Designing a minibinder against a bacterial RibD C-terminal domain protein

The target is a bacterial protein annotated as a riboflavin biosynthesis protein RibD C-terminal domain protein.

Target sequence: MAVTKHPKTIAYLGMSLDGYIADTAEGMTWLEEVKGQGDNGYGAFYDSISSVVMGRRTYDWLIKQDLETFPYQDKDCYLLSSQPVELEKSVRLASSARLLLANLKENSKQDIWIVGGGLLISKLIQEGLLDCLQVMIAPFLLGDGVPLFTALDCPYRLKLTDCRRHGQFVELFYQIRSHSIRE

The site combines hydrophobic side chains (target Y12, I21, M28, L31, W61, M136), charged ones (target E26, E32, R57) and a glycine run (target G116 to G118). The binder has 92 residues and meets it with three helices and the loop between the second and third.

Starting binder: PLSRRERRRARRRRRRRYRARRPVMEANAREEVERQLAKIRAAAARTGDPNSEEVRILYGRLGFLFAMIGTLLESEPSEEDFEEEDRRLARQ

Backbone model:
């Protein structure tokens, strides 16, 4: 029996120990070299969500690949974009993250996955719209590359709620704190 | 401190850089997906079972790869971000 107390908005991603999501060639082959365990928890994560929210570049790229099976076809999918667009694969348009996420938190049975990078995630954090950060840490020091975060307006406090090991990966579960502090 | 003209030039340079990098990011992402799909096809052929544990594990890793690609593609300002800035500047 799956019981979701209150749907959470989750950023789910990986990075090197020193904070990069891609190397200087903008590739991710270094992730393939890591010895994990099974699917590193992806299946359990994917089963825990009912909605996927993505940005325009991710959507356009996915459609352009013309894959046999759209990666998220069994989920409620939303494109977050301020511009009108003809949509494929039963993806729905949302022009306001705040309105979309408020609706999803009221009506969804499970959590909401934000598929996005540091700019989108930073914007949602700054607006109080991202609840959880779930990060797979690879055992690499890349030294340079594409950083995960480049645009936060201030520091944000995190609360660690869980951690899991998958072979040489460490998965960290953080709740993002509001700026309100209870003593 | 940057003048209005200097800010507009900096913005145009960022926009050009973004446009030049986007095709490389997208091509690299496609190659990585194709490599993972090849592994899945090989595993399915070896096992004769598209629902084997090996195949399910590989699909999970493909799913994580798509998550990472989404993260990378959204790491730069979008065309919408530049267009919104254009509209804001035009009102001045």
């Amino acid at each position: 029996m799956a019981v979701t107390k209150h749907p959470k908005t989750i950023a789910y991603l990986g990075m090197s120990l020193d904070g990069y999501i891609a190397d200087t060639a903008e590739g991710m082959t270094w992730l393939e070299e890591v010895k994990g365990q099974g699917d590193n928890g992806y299946g359990a994560f994917y089963d825990s969500i009912s909605s996927v929210v993505m940005g325009r570049r991710t959507y356009d790229w996915l459609i352009k690949q013309d894959l046999e099976t759209f990666p998220y076809q069994d989920k409620d999918c939303y494109l977050l974009s301020s511009q009108p667009v003809e949509l494929e694969k039963s993806v729905r348009l949302a022009s306001s993250a705040r309105l979309l996420l408020a609706n999803l938190k009221e009506n969804s049975k499970q959590d909401i996955w934000i598929v996005g990078g540091g700019l989108l995630i930073s914007k949602l954090i700054q607006e109080g719209l991202l609840d959880c950060l779930q990060v797979m840490i690879a055992p690499f020091l890349l030294g340079d590359g594409v950083p995960l975060f480049t645009a936060l307006d201030c520091p944000y406090r995190l609360k660690l709620t869980d951690c899991r090991r998958h072979g040489q990966f460490v998965e960290l579960f953080y709740q993002i704190r509001s700026h309100s502090i209870r003593e | 401190p940057l003048s209005r003209r200097e800010r507009r030039r900096a913005r145009r340079r960022r926009r050009r850089r973004y446009r030049a990098r986007r095709p490389v990011m997208e091509a690299n992402a496609r190659e990585e997906v194709e490599r993972q799909l090849a592994k899945i096809r090989a595993a399915a052929a070896r096992t004769g079972d598209p629902n084997s544990e090996e195949v399910r594990i590989l699909y999970g890793r493909l799913g994580f790869l798509f998550a990472m690609i989404g993260t990378l593609l959204e790491s730069e300002p979008s065309e919408e971000d530049f267009e919104e800035e254009d509209r804001r500047l035009a009102r001045q």

All structures and binding effects here are predictions from evaluating modelled interfaces, not measurements. Each variant edits the binder and is compared with the baseline, the best design so far. Since edits come in groups, the reasons offered are inferences.

1. With R22->E, L72->K and E80->S, predicted affinity decreases. In helix 2, K72 hydrogen bonds to the backbone of target E26 but gives up leucine's contact with target V146, plausibly a poor trade in a hydrophobic spot. E22 removes a like-charge pairing with target R57 yet hardly reaches it, and S80 loses the hydrogen bond to target S81.

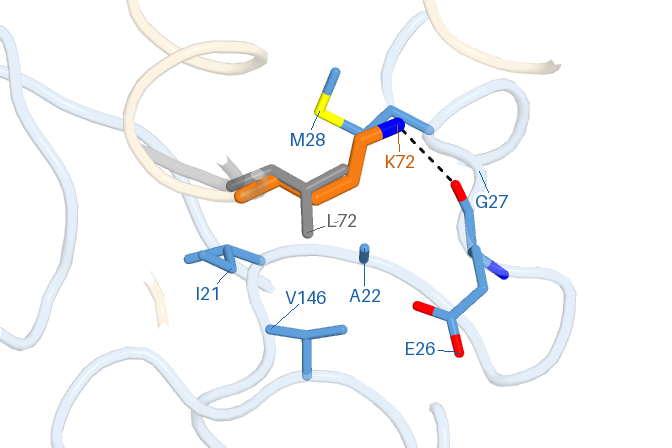
L72->K near target A22, E26 and V146, with the old side chain gray, the new one orange and target residues blue. In every panel, a dashed line is a polar contact in that particular model; the description keeps to bonds found in a majority of the models.

2. N28->F, L73->W and E74->Y lower predicted affinity. Loop residue E74 hydrogen bonds to target R57 and T58, whereas Y74 turns to target L119 and T150. W73 stays against target W61 but loses its backbone bond to target R57, and F28 drops the bond to target A25. The added aromatic surface apparently does not repay these polar losses.

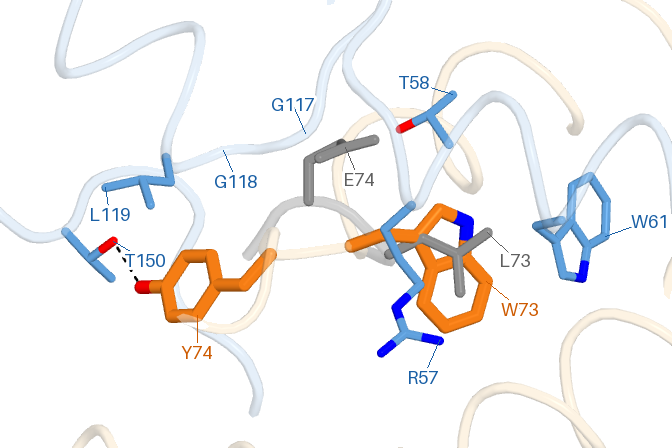
E74->Y and L73->W with target R57, T58, W61, L119 and T150.

3. For P23->V, F66->L and S75->D, predicted affinity increases. Loop residue S75 only grazes the target, but D75 hydrogen bonds to the backbone of target R56 and R57, a positive neighbourhood that should suit a carboxylate. The smaller L66 keeps target W61 and P71 while releasing target L62 and L67. V23 makes no lasting contact, though replacing proline may steady helix 1. All three edits enter the baseline.

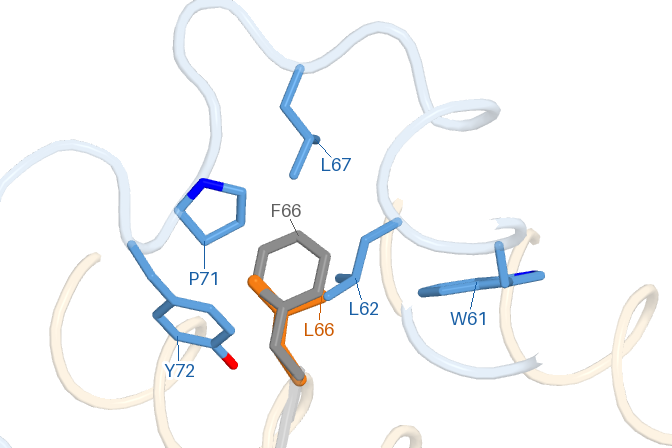
F66->L beside target W61, L62, L67 and P71.

4. Combining R21->K, A29->M and G60->F sharply decreases predicted affinity. K21 retains the salt bridge to target E26, and M29 still rests on target W61. The conspicuous change is in helix 2, where a ring replaces glycine against target D39, Y42 and G43. It may crowd a place where the helix needs to lie close.

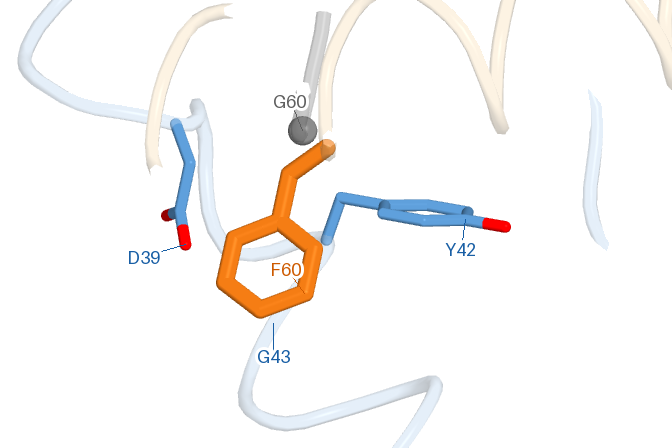
G60->F against target D39, Y42 and G43.

5. Next come R22->D, V33->Y and G60->W, and predicted affinity falls steeply. The local contacts look attractive: D22 forms a salt bridge with target R57, Y33 lies against target W61 and L67, and W60 reaches as far as target Y46. However, binder R21 loses its salt bridge to target E26. Crowding at position 60 is again a reasonable suspect.

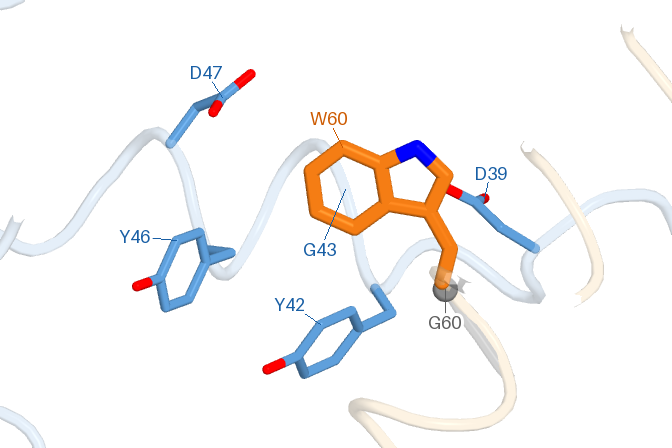
G60->W among target D39, Y42, G43 and Y46.

6. Predicted affinity decreases with F64->W, M68->Q and D75->T. In helix 2, W64 trades target L13 for G14, L31 and Y42. Q68 bonds to the backbone of target G14 but leaves target I21, putting a polar amide in largely hydrophobic surroundings. T75 also forfeits the hydrogen bonds to target R56 and R57.

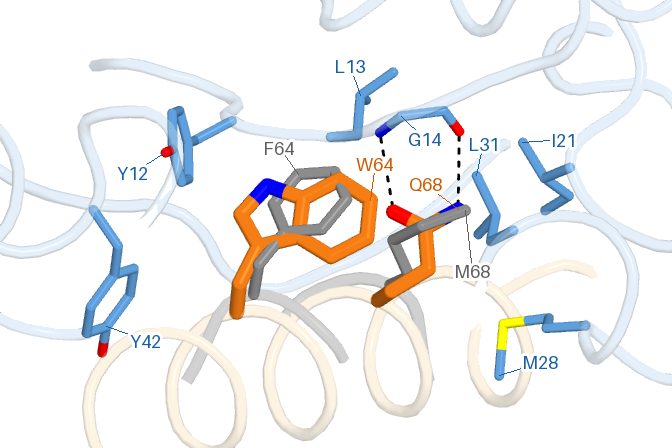
F64->W and M68->Q with target Y12, L13, G14, I21, L31 and Y42.

7. R61->Q, F64->Y and M68->L bring a large decrease in predicted affinity. Q61 loses arginine's hydrogen bond to the backbone of target G38, and Y64 moves off target Y12 and L13. L68 keeps target M28 and L31 but misses G14 and I21, suggesting that methionine's reach and flexibility matter as well as its hydrophobicity.

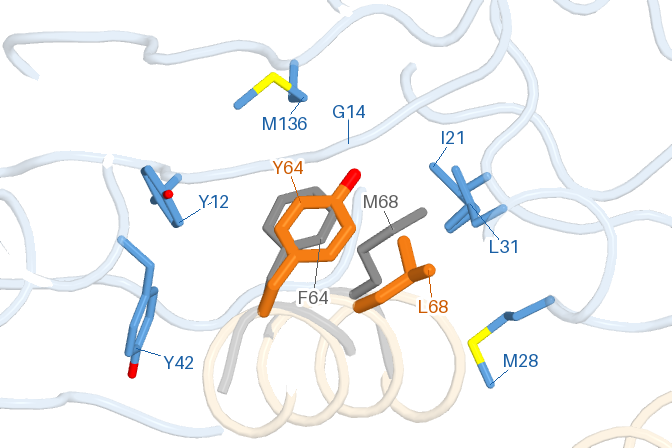
F64->Y and M68->L with target Y12, G14, I21, M28 and L31.

8. After E32->Q, D75->S and D81->E, predicted affinity is about unchanged, so the baseline stays. Q32 preserves the hydrogen bond to the backbone of target M28. S75 loses the bonds to target R56 and R57, and E81 in helix 3 loses the salt bridge to target K123. Binder E74 gains a bond to target R57, which may compensate. D75 therefore cannot take sole credit for the earlier gain.

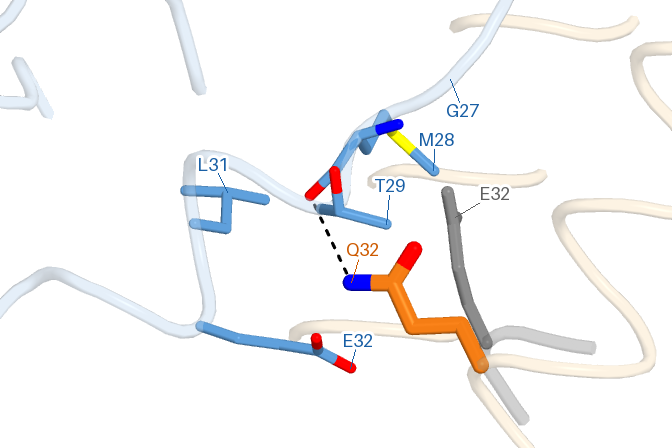
E32->Q near target M28, T29 and E32.

9. Editing helix 1 with R21->Q, V24->L and E26->M decreases predicted affinity. The neutral Q21 cannot form the salt bridge to target E26 and meets target T24 instead. L24 makes little contact, and M26 touches target W61 as the glutamate did. The binder shifts on the target, perhaps because it has lost a charged anchor.

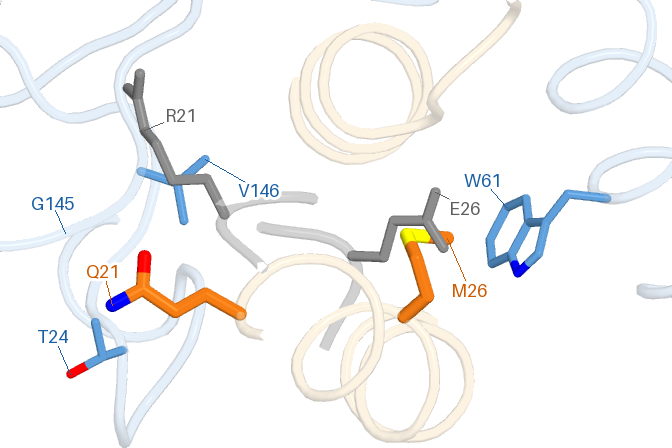
R21->Q and E26->M with target T24, W61 and V146, the old binder overlaid on the new pose.

10. With A29->W, F64->Y and L73->R, predicted affinity drops heavily. The binder moves, and Y64 again leaves target Y12 and L13, now reaching target W30, A138 and F169. R73 abandons target R57 and W61 for a hydrogen bond to target T150. W29 adds bulk between target M28 and W61, which could contribute to the displacement.

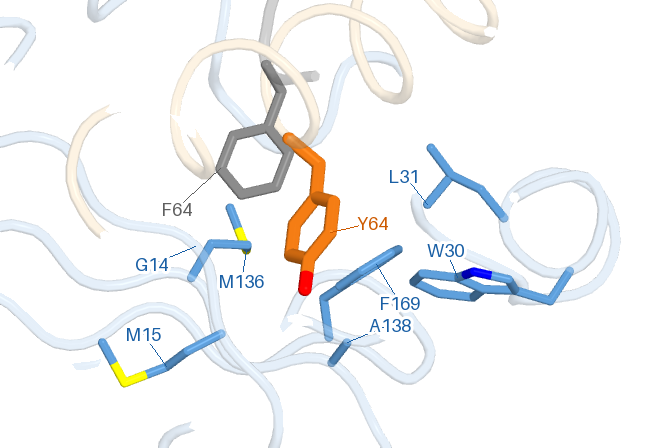
F64->Y among target W30, L31, M136, A138 and F169.

11. R22->Q, M25->Q and E74->D increase predicted affinity. Q22 removes a positive charge beside target R57 and bonds to it through the backbone. Q25 hydrogen bonds to both target E26 and R57, as an amide that can donate and accept is well placed to do. The shorter D74 keeps its bonds to the backbone of target G118 and L119 and adds a backbone bond to target R57. Binder E26 also gains a salt bridge to that arginine. This polar network plausibly explains the gain, and all three edits are carried forward.

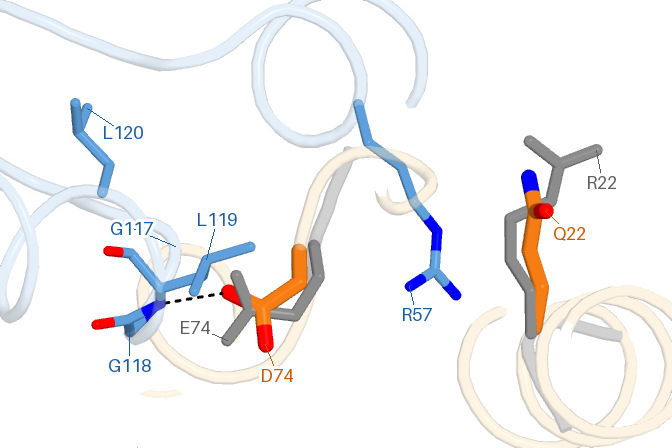
E74->D and R22->Q with target R57, G117, G118 and L119.

12. On this baseline, R21->Q, R35->M and M68->A greatly decrease predicted affinity. The salt bridges from binder R21 to target E26 and from binder R35 to target E32 both disappear. A68 is too short to reach target G14 and L31, probably leaving a gap. The binder settles differently, and its Q22 comes away from target R57.

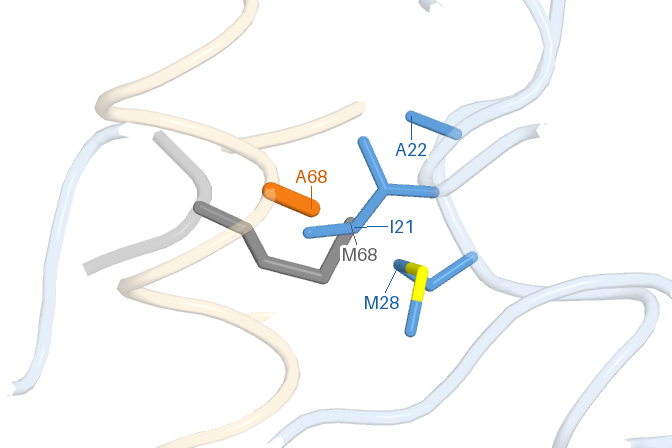
M68->A near target I21, A22 and M28, the old binder overlaid on the new pose.

13. Predicted affinity holds roughly level with R30->S, E32->L and G70->A, and none is kept. S30 gains hydrogen bonds to target W61 and Q65, while L32 exchanges its bond to target M28 for wider contact along target M28, T29 and E32. A70 keeps the backbone bond to target T58 and fits a methyl against target V115. Binder M68 loses target I21 and M28, so gains and losses may cancel.

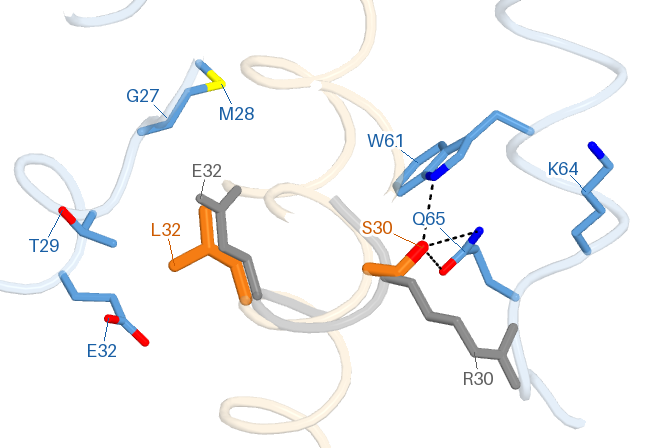
E32->L and R30->S with target M28, T29, E32, W61 and Q65.

14. A29->L, V33->E and M68->N decrease predicted affinity. L29 remains on target W61, and E33 meets target Q65. N68 resembles the earlier glutamine, bonding to the backbone of target G14 while losing target I21. A single hydrogen bond may not offset placing an amide among target L13, M28 and L31.

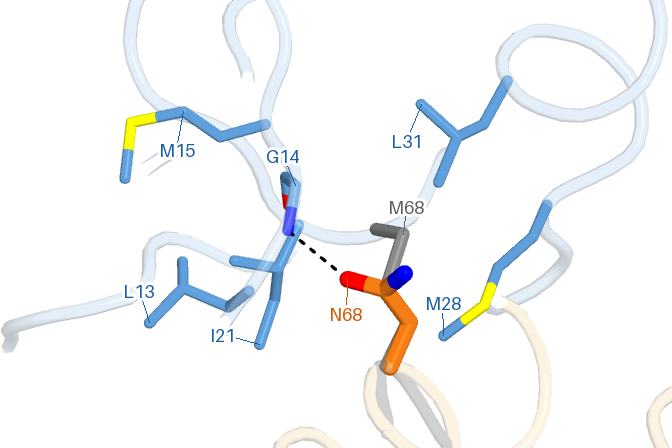
M68->N among target L13, G14, I21, M28 and L31.

15. V24->I, R30->S and E32->L leave predicted affinity essentially where it was, and the baseline stands. I24 touches target E26 just as valine does. S30 and L32 repeat their contacts from variant 13, and binder M68 again loses target I21 and M28. These helix 1 positions seem tolerant, with no net benefit from the edits.

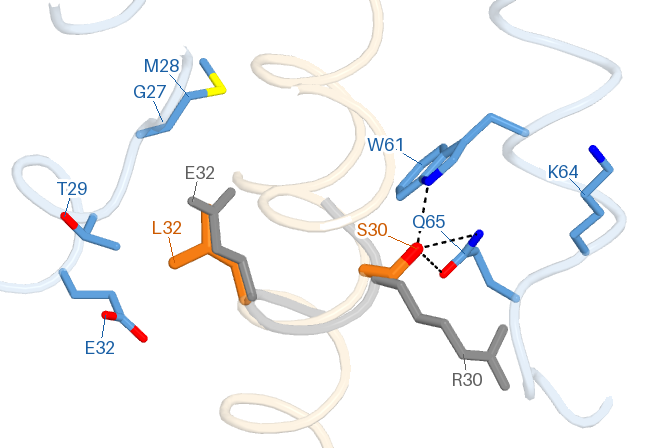
E32->L and R30->S beside target M28, T29, W61 and Q65.

16. For A29->S, L65->I and G70->E, the decrease in predicted affinity is large. S29 and I65 keep much the same contacts as before. E70 pushes a long, charged side chain against target T58, G116 and G117, where there is probably little room. Binder R21 loses its salt bridge to target E26, and binder Q22 its bond to target R57.

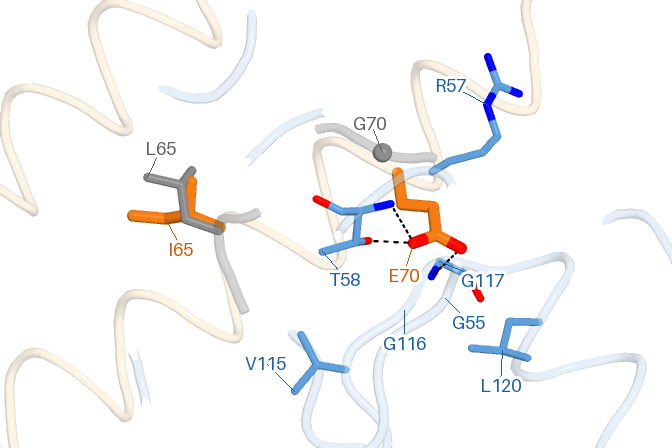
G70->E and L65->I with target T58, G116 and G117, the old binder overlaid on the new pose.

17. With Y18->F, E32->F and F64->E, predicted affinity decreases. F18 loses an already faint contact with target R57, and F32 covers the same residues as the tolerated leucine. The likelier cause is E64, which leaves target Y12, L13, G14 and M136 to hydrogen bond with target N40, vacating a hydrophobic patch.

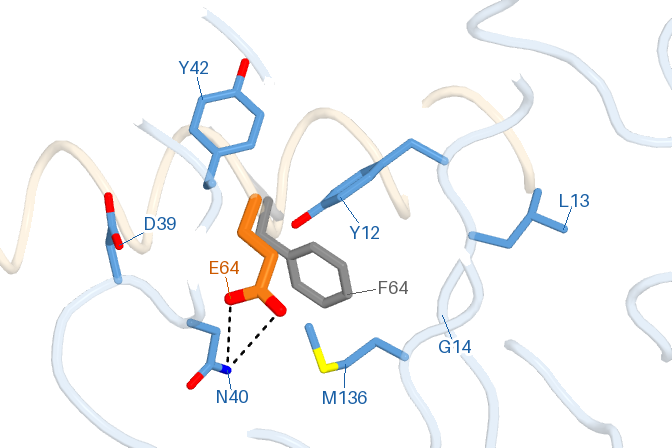
F64->E with target Y12, L13, N40, Y42 and M136.

The best design overall is variant 11, with higher predicted affinity than the start and a confidently modelled interface. It carries R22->Q, P23->V, M25->Q, F66->L, E74->D and S75->D.

Final binder: PLSRRERRRARRRRRRRYRARQVVQEANAREEVERQLAKIRAAAARTGDPNSEEVRILYGRLGFLLAMIGTLLDDEPSEEDFEEEDRRLARQ

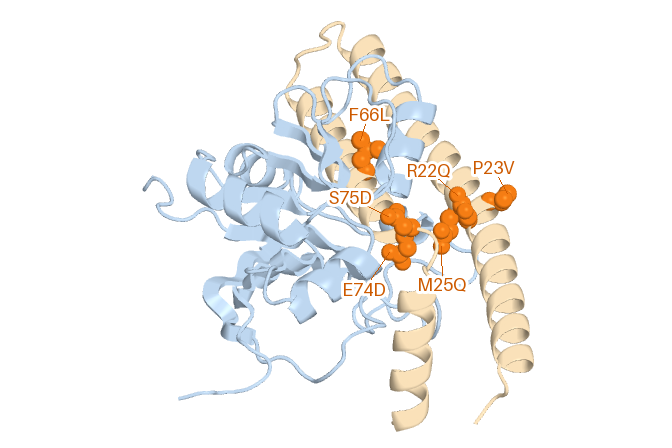
The final complex, with the target pale blue, the binder pale orange and side chains that differ from the start as orange spheres.

The predictions favor a hydrophobic centre on binder helix 2: phenylalanine at 64 against target Y12, L13 and M136, methionine at 68 among target I21, M28 and L31, and leucines at 66, 72 and 73. Every variant replacing F64 or M68 has lower predicted affinity, though always with other edits present.

Around that centre, they favor polar partners for target R57 and its surroundings: glutamines at binder 22 and 25, glutamate at 26, and aspartates at 74 and, less certainly, 75. Binder arginines 21, 35 and 61 are worth keeping for target E26, E32 and the G38 backbone, respectively.

Small residues are favored where the binder lies close: alanine at 29, glycine at 60, and glycine or alanine at 70. Binder positions 24, 30 and 32 allow some freedom. Avoid rings at 60, a long charged side chain at 70, and polar replacements in the hydrophobic centre, even when the model shows them making new contacts.